# Substitutions in a minibinder against sporulation initiation phosphotransferase F

The starting design was a 64-residue helical minibinder, modelled against sporulation initiation phosphotransferase F from Myxococcales.

Target sequence: MKVLIADDEPRIAKSLARIIESYGYEPTLARDGLEAWELFAEDPQIWGLVITDIRMPKLDGVALVKRIRACGSDIRVVFISGHGEVPDVEGVAPAMFLAKPFRRAQLLDALNGI

Starting binder sequence: SLSVSSLFYLTIAYASRGDEKSAKKYYDQLMKKAKPKLKDFFRMNYERQVETARRIKGKGELIQ

Computed backbone of the complex, before any changes:
């Protein structure tokens, strides 16, 4: 399953990619929301899942997912949230939220629970 | 009183760390303020986090 990972912190993005690869997912990394949107929009049908941080340059994670929903996609989304910031979530479903810090099992359950 | 956004974050954060008492406190406040169309979304996220936290009991590596 192809997974789009949007996170502007390279160490976290690589750690997420390594974890989900170990469970059989195929990650692609995007360094910000605009890059993630461009990758998604090029071929929306190939993606099975999006993992996105909320705070990112150029386009934040909630704005990214709202664009994806505007395309008519109901792709599963996992948001990674830190620092007590969960902006307006109207229109993002189906989605799961993980608060940083989280454990590996919490990530897996969020990926499977939608 | 806290905003819906803050209540949701606090609900998820406390639920994920296994603090069910604090999570329930903020969840109840969240559900009183939530728009009807968002209640299923908030409930699903809350219940999943509580269930996962109970199963893992704080074990495993923490990912920053």
């Amino acid at each position: 399953m192809k997974v789009l990972i949007a996170d502007d912190e390279p160490r976290i993005a690589k750690s997420l990619a390594r974890i989900i690869e170990s469970y059989g997912y195929e990650p692609t990394l995007a360094r910000d929301g605009l890059e993630a949107w461009e990758l998604f929009a090029e071929d929306p049908q190939i993606w099975g899942l999006v993992i996105t941080d909320i705070r990112m340059p150029k386009l934040d994670g909630v704005a990214l997912v709202k664009r994806i929903r505007a395309c008519g996609s109901d792709i599963r989304v996992v948001f990674i949230s830190g620092h007590g910031e969960v902006p307006d979530v109207e229109g993002v479903a189906p989605a799961m939220f993980l608060a940083k810090p989280f454990r590996r099992a919490q990530l897996l359950d969020a990926l499977n629970g939608i | 009183s806290l905003s819906v956004s803050s209540l949701f974050y606090l609900t998820i954060a406390y639920a994920s760390r296994g603090d069910e008492k604090s999570a329930k406190k903020y969840y109840d406040q969240l559900m009183k303020k939530a728009k009807p169309k968002l209640k299923d979304f908030f409930r699903m996220n809350y219940e999943r986090q509580v269930e996962t936290a109970r199963r893992i009991k704080g074990k495993g590596e923490l990912i920053q």

Binder helix 1 lay against the target loop around V86 and reached the strand residue F97. Helix 3 ran from target E90, along the A95–F97 strand, to the helix bearing Q106 and D109. The binder's C-terminal loop rested on target P101–R104 and I19.

Every structure and every effect on binding described here was computed, not measured. Each candidate was built from and compared with the baseline, the best design at that point. All substitutions were in the binder.

## The C-terminal loop and the start of helix 1

The first candidate carried G58E, at a loop glycine whose backbone hydrogen-bonded to target R103. Swapped into the baseline, it was predicted to impair binding, and it was not kept. No reliable pose emerged, so contacts could not explain the result. Glycine may have allowed a backbone turn that glutamate adopts less easily.

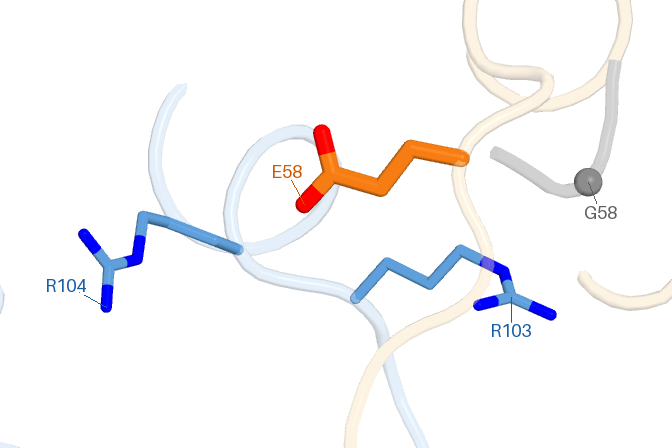
G58E laid onto the earlier design's pose near target R103 and R104, with the old side chain in gray, the new one in orange and target residues in blue. These views use one predicted model apiece and draw its polar contacts as dashes; some don't hold up in repeat predictions, and the text doesn't count them.

The binder was next changed by S5K, where serine had hydrogen-bonded to the backbone of target V86. What followed was a large enhancement of predicted binding, and this candidate became the baseline. K5 packed on target E85, V86 and P87 and made a backbone-to-backbone hydrogen bond with V86, while binder S6 gained a hydrogen bond to E85. The long, flexible side chain probably helped seat the helix on this acidic loop, although no salt bridge appeared.

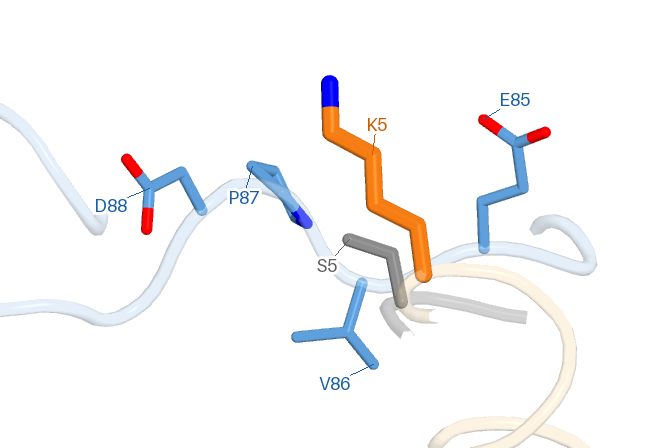
S5K beside target E85, V86, P87 and D88.

## Helix 3 and neighbouring positions

Y14S and F41L were introduced together. Y14 had no stable contact with the target, whereas F41 packed on target V89, V92, A93, A95 and F97. Relative to the baseline, the pair seemed to favor complex formation in the model, and both were carried forward. S14 likewise made no stable contact, and L41 retained only A95 and F97. Binder Y9 gained target A99, while binder F42 largely withdrew from V89. A smaller hydrophobic residue may have let the helices settle differently, but neither substitution could be credited alone.

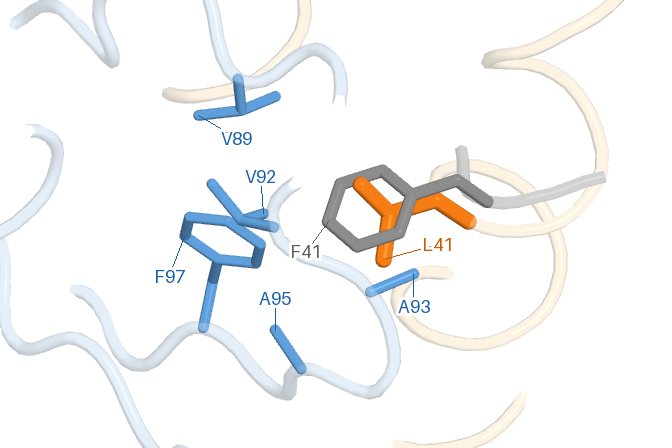
F41L among target V89, V92, A93, A95 and F97.

T52Y replaced a threonine that packed on target Q106 and D109 and hydrogen-bonded to D109. Scoring suggested much poorer predicted binding, and the baseline was unchanged. Y52 added packing on target A105 but lost the hydrogen bond. Far away, binder K5 and S6 lost their contacts with target E85, and the K5 backbone bond to V86 disappeared. The bulky ring may have shifted the whole binder.

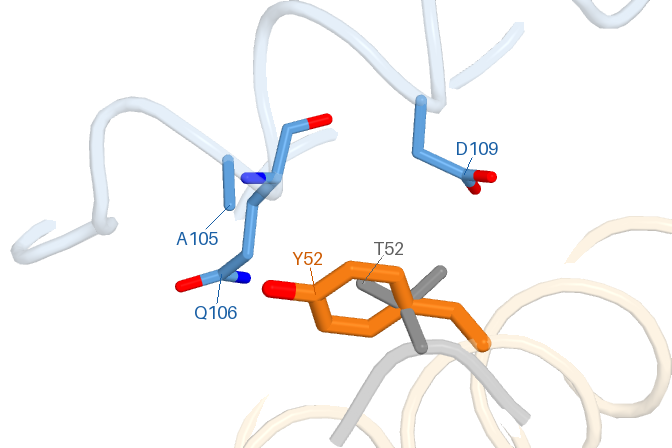
T52Y beside target A105, Q106 and D109.

The next candidate combined F8W with K35E. F8 had packed on target V86 and F97, and K35 had formed a salt bridge with target E90. Owing to these substitutions, the complex was predicted to weaken greatly, and both were dropped. W8 kept the same partners, but E35 placed a negative charge near E90, and binder Y9 exchanged target A99 for H83. Charge repulsion was a plausible cause, though the larger ring could also have contributed.

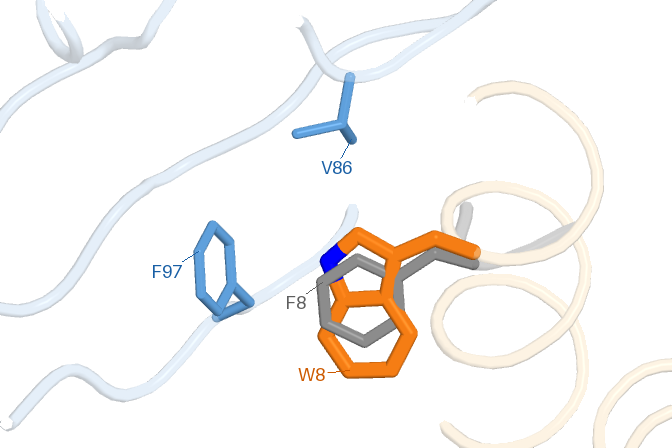
F8W against target V86 and F97.

L41E altered the leucine packed on target A95 and F97. Placed in the baseline, it severely impaired predicted binding and was discarded. E41 left F97, packed on target A93 and P94, and hydrogen-bonded to the A95 backbone. Binder K5 and S6 again lost hold of target E85. The new hydrogen bond probably could not repay the cost of putting a carboxylate on a hydrophobic patch.

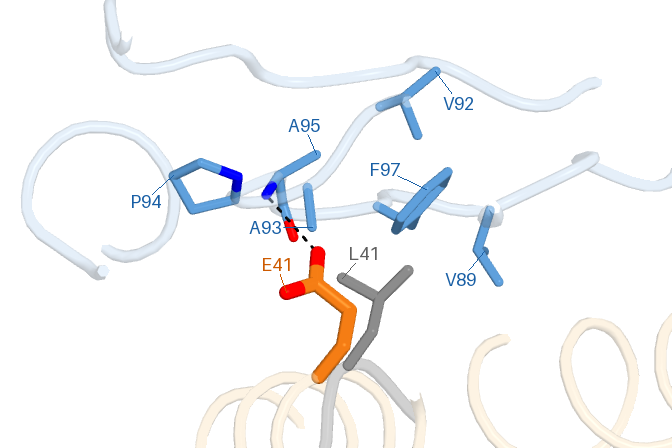
L41E near target V89, V92, A93, P94, A95 and F97.

The binder was then changed by I56D, at an isoleucine lying on target R103, A105 and Q106. The computed consequence was impaired binding, so isoleucine stayed. D56 touched only A105 and formed no salt bridge with R103. Binder S16 lost its backbone hydrogen bond to Q106, and binder L62 lost target F102. This site apparently benefited more from nonpolar bulk than from a charge complementary to the arginine.

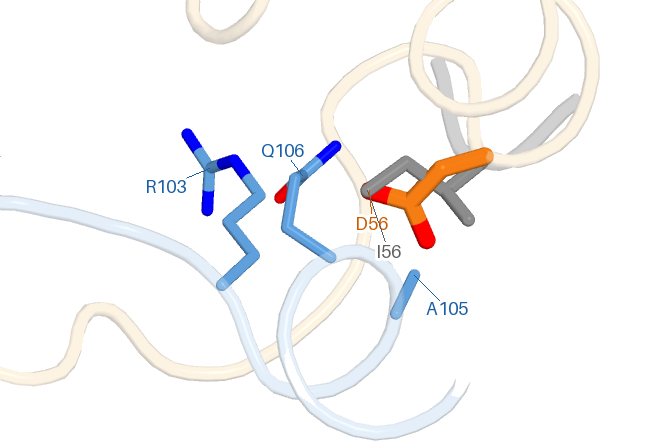
I56D beside target R103, A105 and Q106.

F42V and Q64D were tested together. F42 only grazed target V89, and Q64 made glancing contact with target I12, K100 and P101. Compared with the baseline, the pair was predicted to disfavor complex formation, and it was not adopted. D64 packed on P101, and V42 had no lasting contact. The salt bridge from binder K35 to target E90 was lost, as was the packing of binder L38 on V89. Those losses may have mattered, but the two substitutions were not separated.

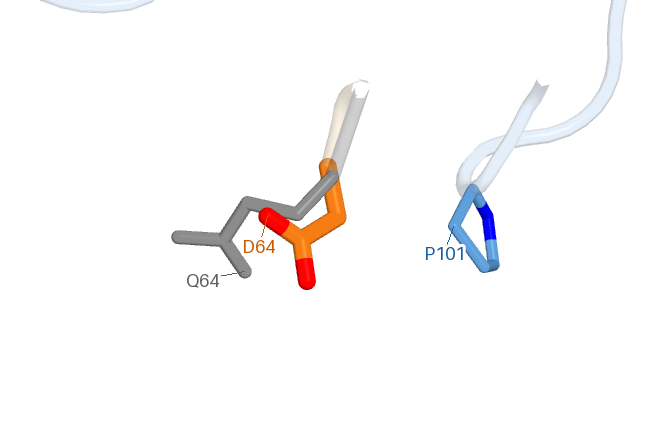
Q64D next to target P101.

F42P changed the same phenylalanine, with its marginal contact to target V89, on its own. Scoring pointed to poorer predicted binding, and F42 was retained. P42 made no stable contact. The K35 salt bridge and L38 packing disappeared again, along with the bond from binder S6 to target E85. Proline can distort a helix, but the losses shared with the valine candidate suggested that the F42 ring supported neighbouring binder residues.

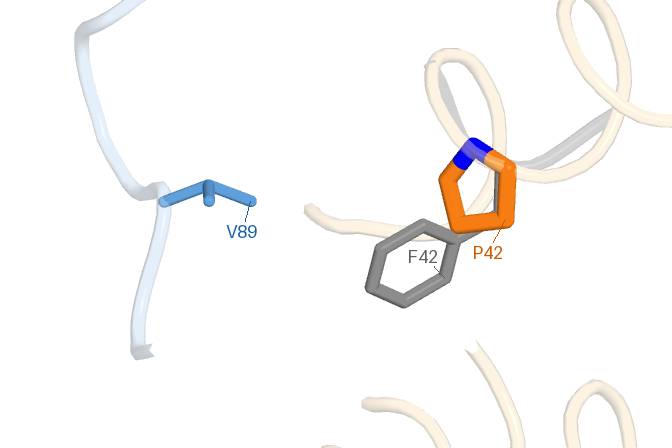
F42P near target V89.

## Helix 1 and the target strand

I12L exchanged binder I12, which packed on target F97 and A99, for its isomer. With this substitution the modelled complex weakened, and the baseline stood. L12 kept F97 but lost A99. Binder Y9 moved toward target G82, H83 and K100, while K5 and S6 lost E85 and the K5 backbone bond to V86 broke. Branching close to the backbone evidently suited this site, perhaps by holding helix 1 in position.

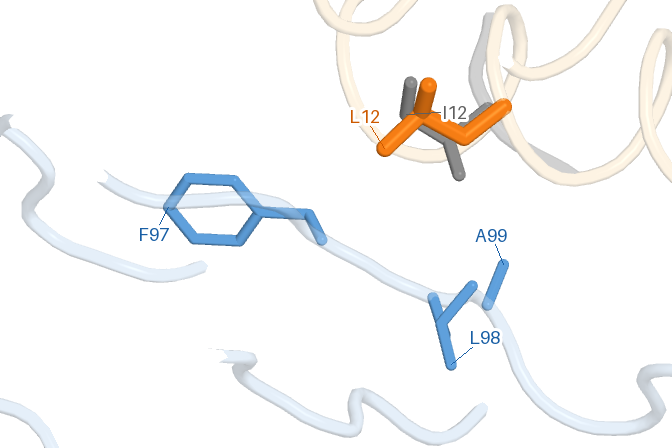
I12L against target F97, L98 and A99.

Q49N shortened a glutamine that hydrogen-bonded to the backbone of target F97. Swapped into the baseline, it did not appreciably alter predicted binding, and it was not carried forward. N49 made the same hydrogen bond, and small contact gains and losses elsewhere appeared to balance. Either amide seemed able to satisfy the edge of the strand.

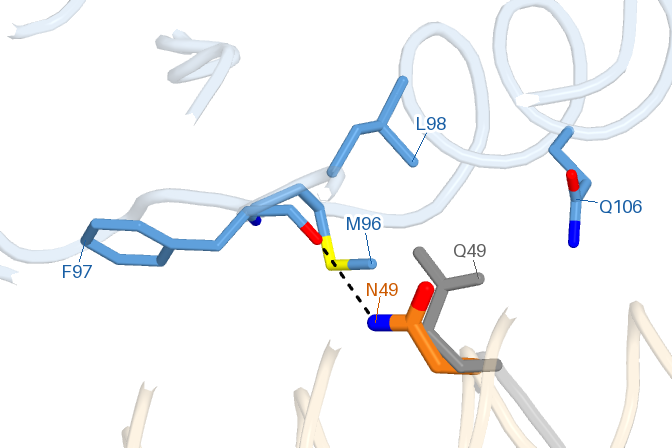
Q49N near target M96, F97, L98 and Q106.

The binder was next changed by K5Y and K59R. K5 had packed on target E85, V86 and P87, with a backbone bond to V86, while K59 only brushed target R103. Impairment of predicted binding followed, and neither was kept. R59 remained peripheral. Y5 reached target D88 and V89 and hydrogen-bonded to D88, but gave up E85 and the backbone bond. Binder L38 also lost V89. The altered fit at position 5 was the likelier cause, although this candidate did not isolate it.

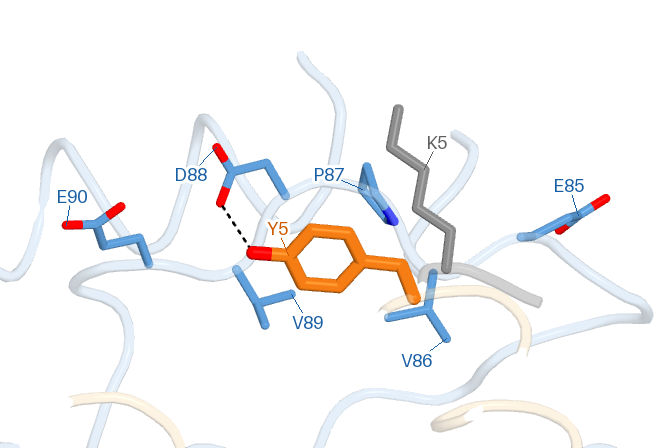
K5Y along the target loop from E85 to E90.

F8Y was paired with G58S, changing the ring on target V86 and F97 and the glycine bonded to target R103. Relative to the baseline, the pair seemed strongly to disfavor the modelled complex and was rejected. The candidate could not be placed with confidence, leaving no contacts to interpret. A hydroxyl in a nonpolar site and the loss of a flexible glycine were both possible causes.

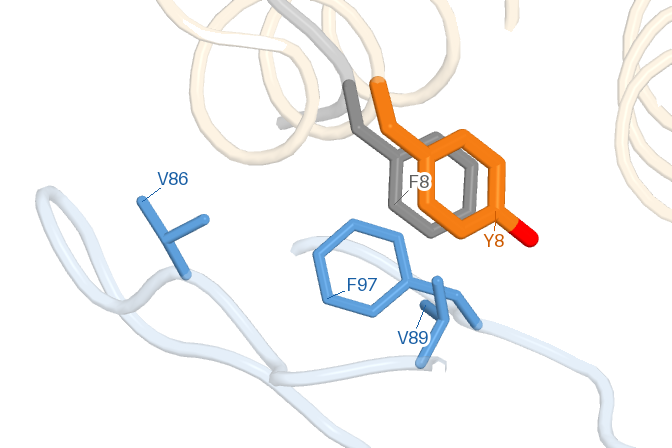
F8Y near target V86, V89 and F97.

## The flanks of the interface

Q49F and I63F were introduced together. Q49 had bonded to the target F97 backbone, and I63 had packed on target I19 and F102, with a backbone bond to F102. Scoring indicated far poorer predicted binding, and the baseline was retained. F49 packed on target M96, F97 and L98 but could not supply the hydrogen bond. F63 kept the earlier contacts and added target I12, S15 and L16, while binder E61 lost its backbone bond to target R104. The lost hydrogen bonds may have outweighed the added packing, though neither substitution could be blamed alone.

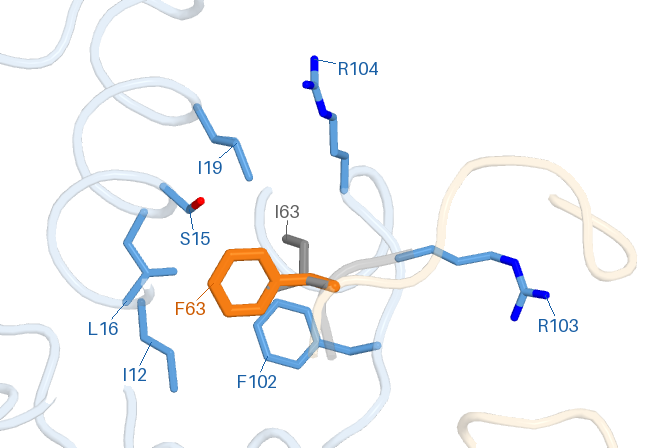
I63F among target I12, S15, L16, I19, F102, R103 and R104.

Another candidate combined F8Y with K37R. F8 had rested on target V86 and F97, and K37 had packed on and formed a salt bridge with target E90. Owing to the pair, the complex was expected to weaken greatly, and both were dropped. Again no dependable pose was obtained. Because arginine preserved the charge and F8Y recurred, suspicion fell on the tyrosine hydroxyl, but F8Y was never tested alone.

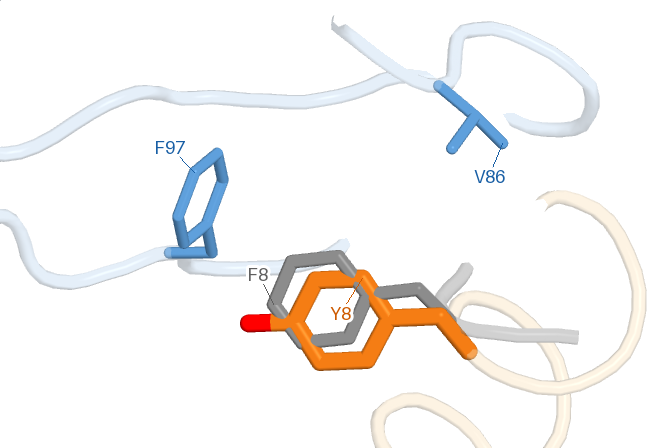
F8Y against target V86 and F97.

L62V shortened a loop leucine that packed on target P101, F102 and R103. In the baseline, it left predicted binding about the same, and it was not adopted. V62 touched only R103, suggesting that the leucine's further reach contributed little.

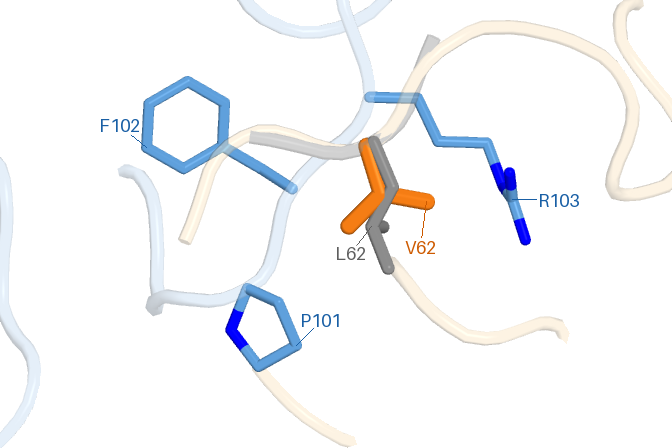
L62V beside target P101, F102 and R103.

The binder was changed by K5F alone, replacing the lysine that lay along target E85–P87 and bonded to the V86 backbone. The predicted result was impaired binding, and lysine stayed. F5 packed from target V86 to V89 but lacked the backbone bond, and binder positions 5, 6 and 9 all lost contact with E85. As with tyrosine, the ring appeared to favor the D88 end of the loop at the expense of the E85 end.

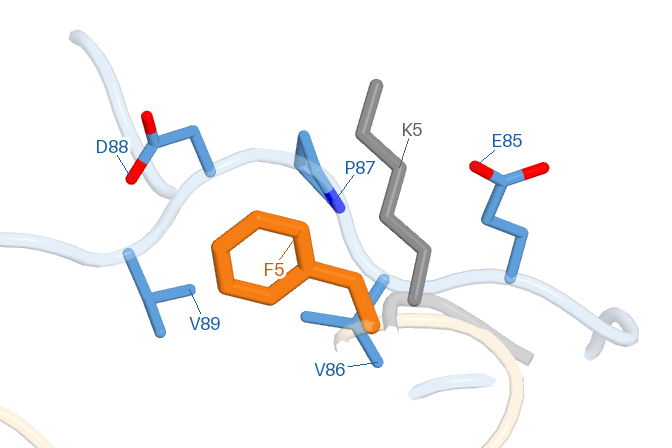
K5F along target E85, V86, P87, D88 and V89.

Y9L replaced a tyrosine that spanned target S81, G84, E85, V86 and A99. Relative to the baseline, it seemed to disfavor complex formation in the model and was not kept. L9 packed on target H83, G84 and V86, losing S81, E85 and A99. Leucine was probably too short to bridge the loop and the strand.

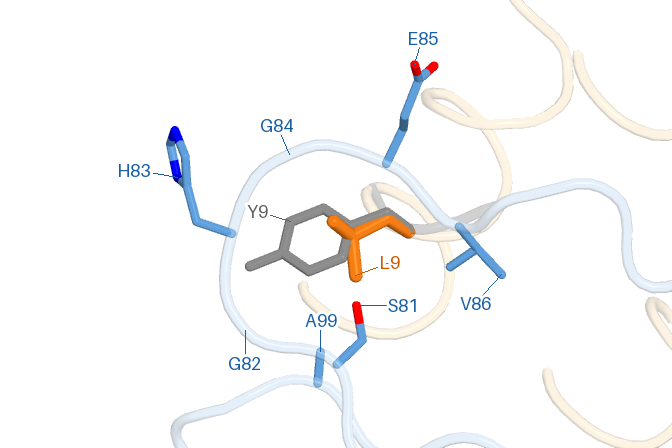
Y9L near target S81–V86 and A99.

## The interface as a whole

The best design carried S5K, Y14S and F41L. It was predicted to bind far better than the starting design, and its interface was modelled with confidence.

Final binder sequence: SLSVKSLFYLTIASASRGDEKSAKKYYDQLMKKAKPKLKDLFRMNYERQVETARRIKGKGELIQ

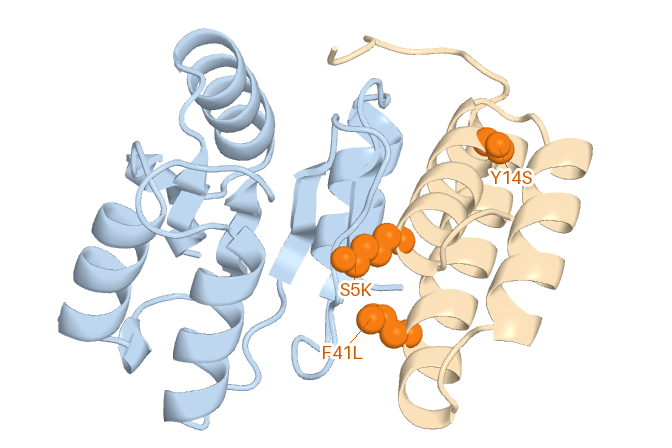
The whole final complex, with the target in pale blue, the binder in pale orange and the side chains that differ from the start as orange spheres.

Along target E85–P87, the predictions favored lysine at binder position 5 over serine or an aromatic ring, with S6 bonded to E85. The surface formed by target V86, A95, F97 and A99 favored closely fitted hydrophobic and aromatic residues: F8, Y9, I12 and L41. The evidence for F8, and for leucine over phenylalanine at 41, came only from paired substitutions. Binder F42 appeared to play a supporting role.

The preferred polar contacts were binder N45 and an amide at 49 on the target strand backbone, K35 and K37 at target E90, and the small T52 with R55 at target D109. Of these, N45 and R55 were never varied. Near target F102–R104, the models favored nonpolar I56 and glycine at 58, with binder E61 and I63 pairing with the target backbone. Position 62 tolerated valine.

The predictions argued against acidic residues at 41, 56 or 58, a bulky ring at 52, proline at 42 and, less certainly, a negative charge facing target E90. Extra packing generally did not improve predicted binding when it came at the cost of established hydrogen bonds.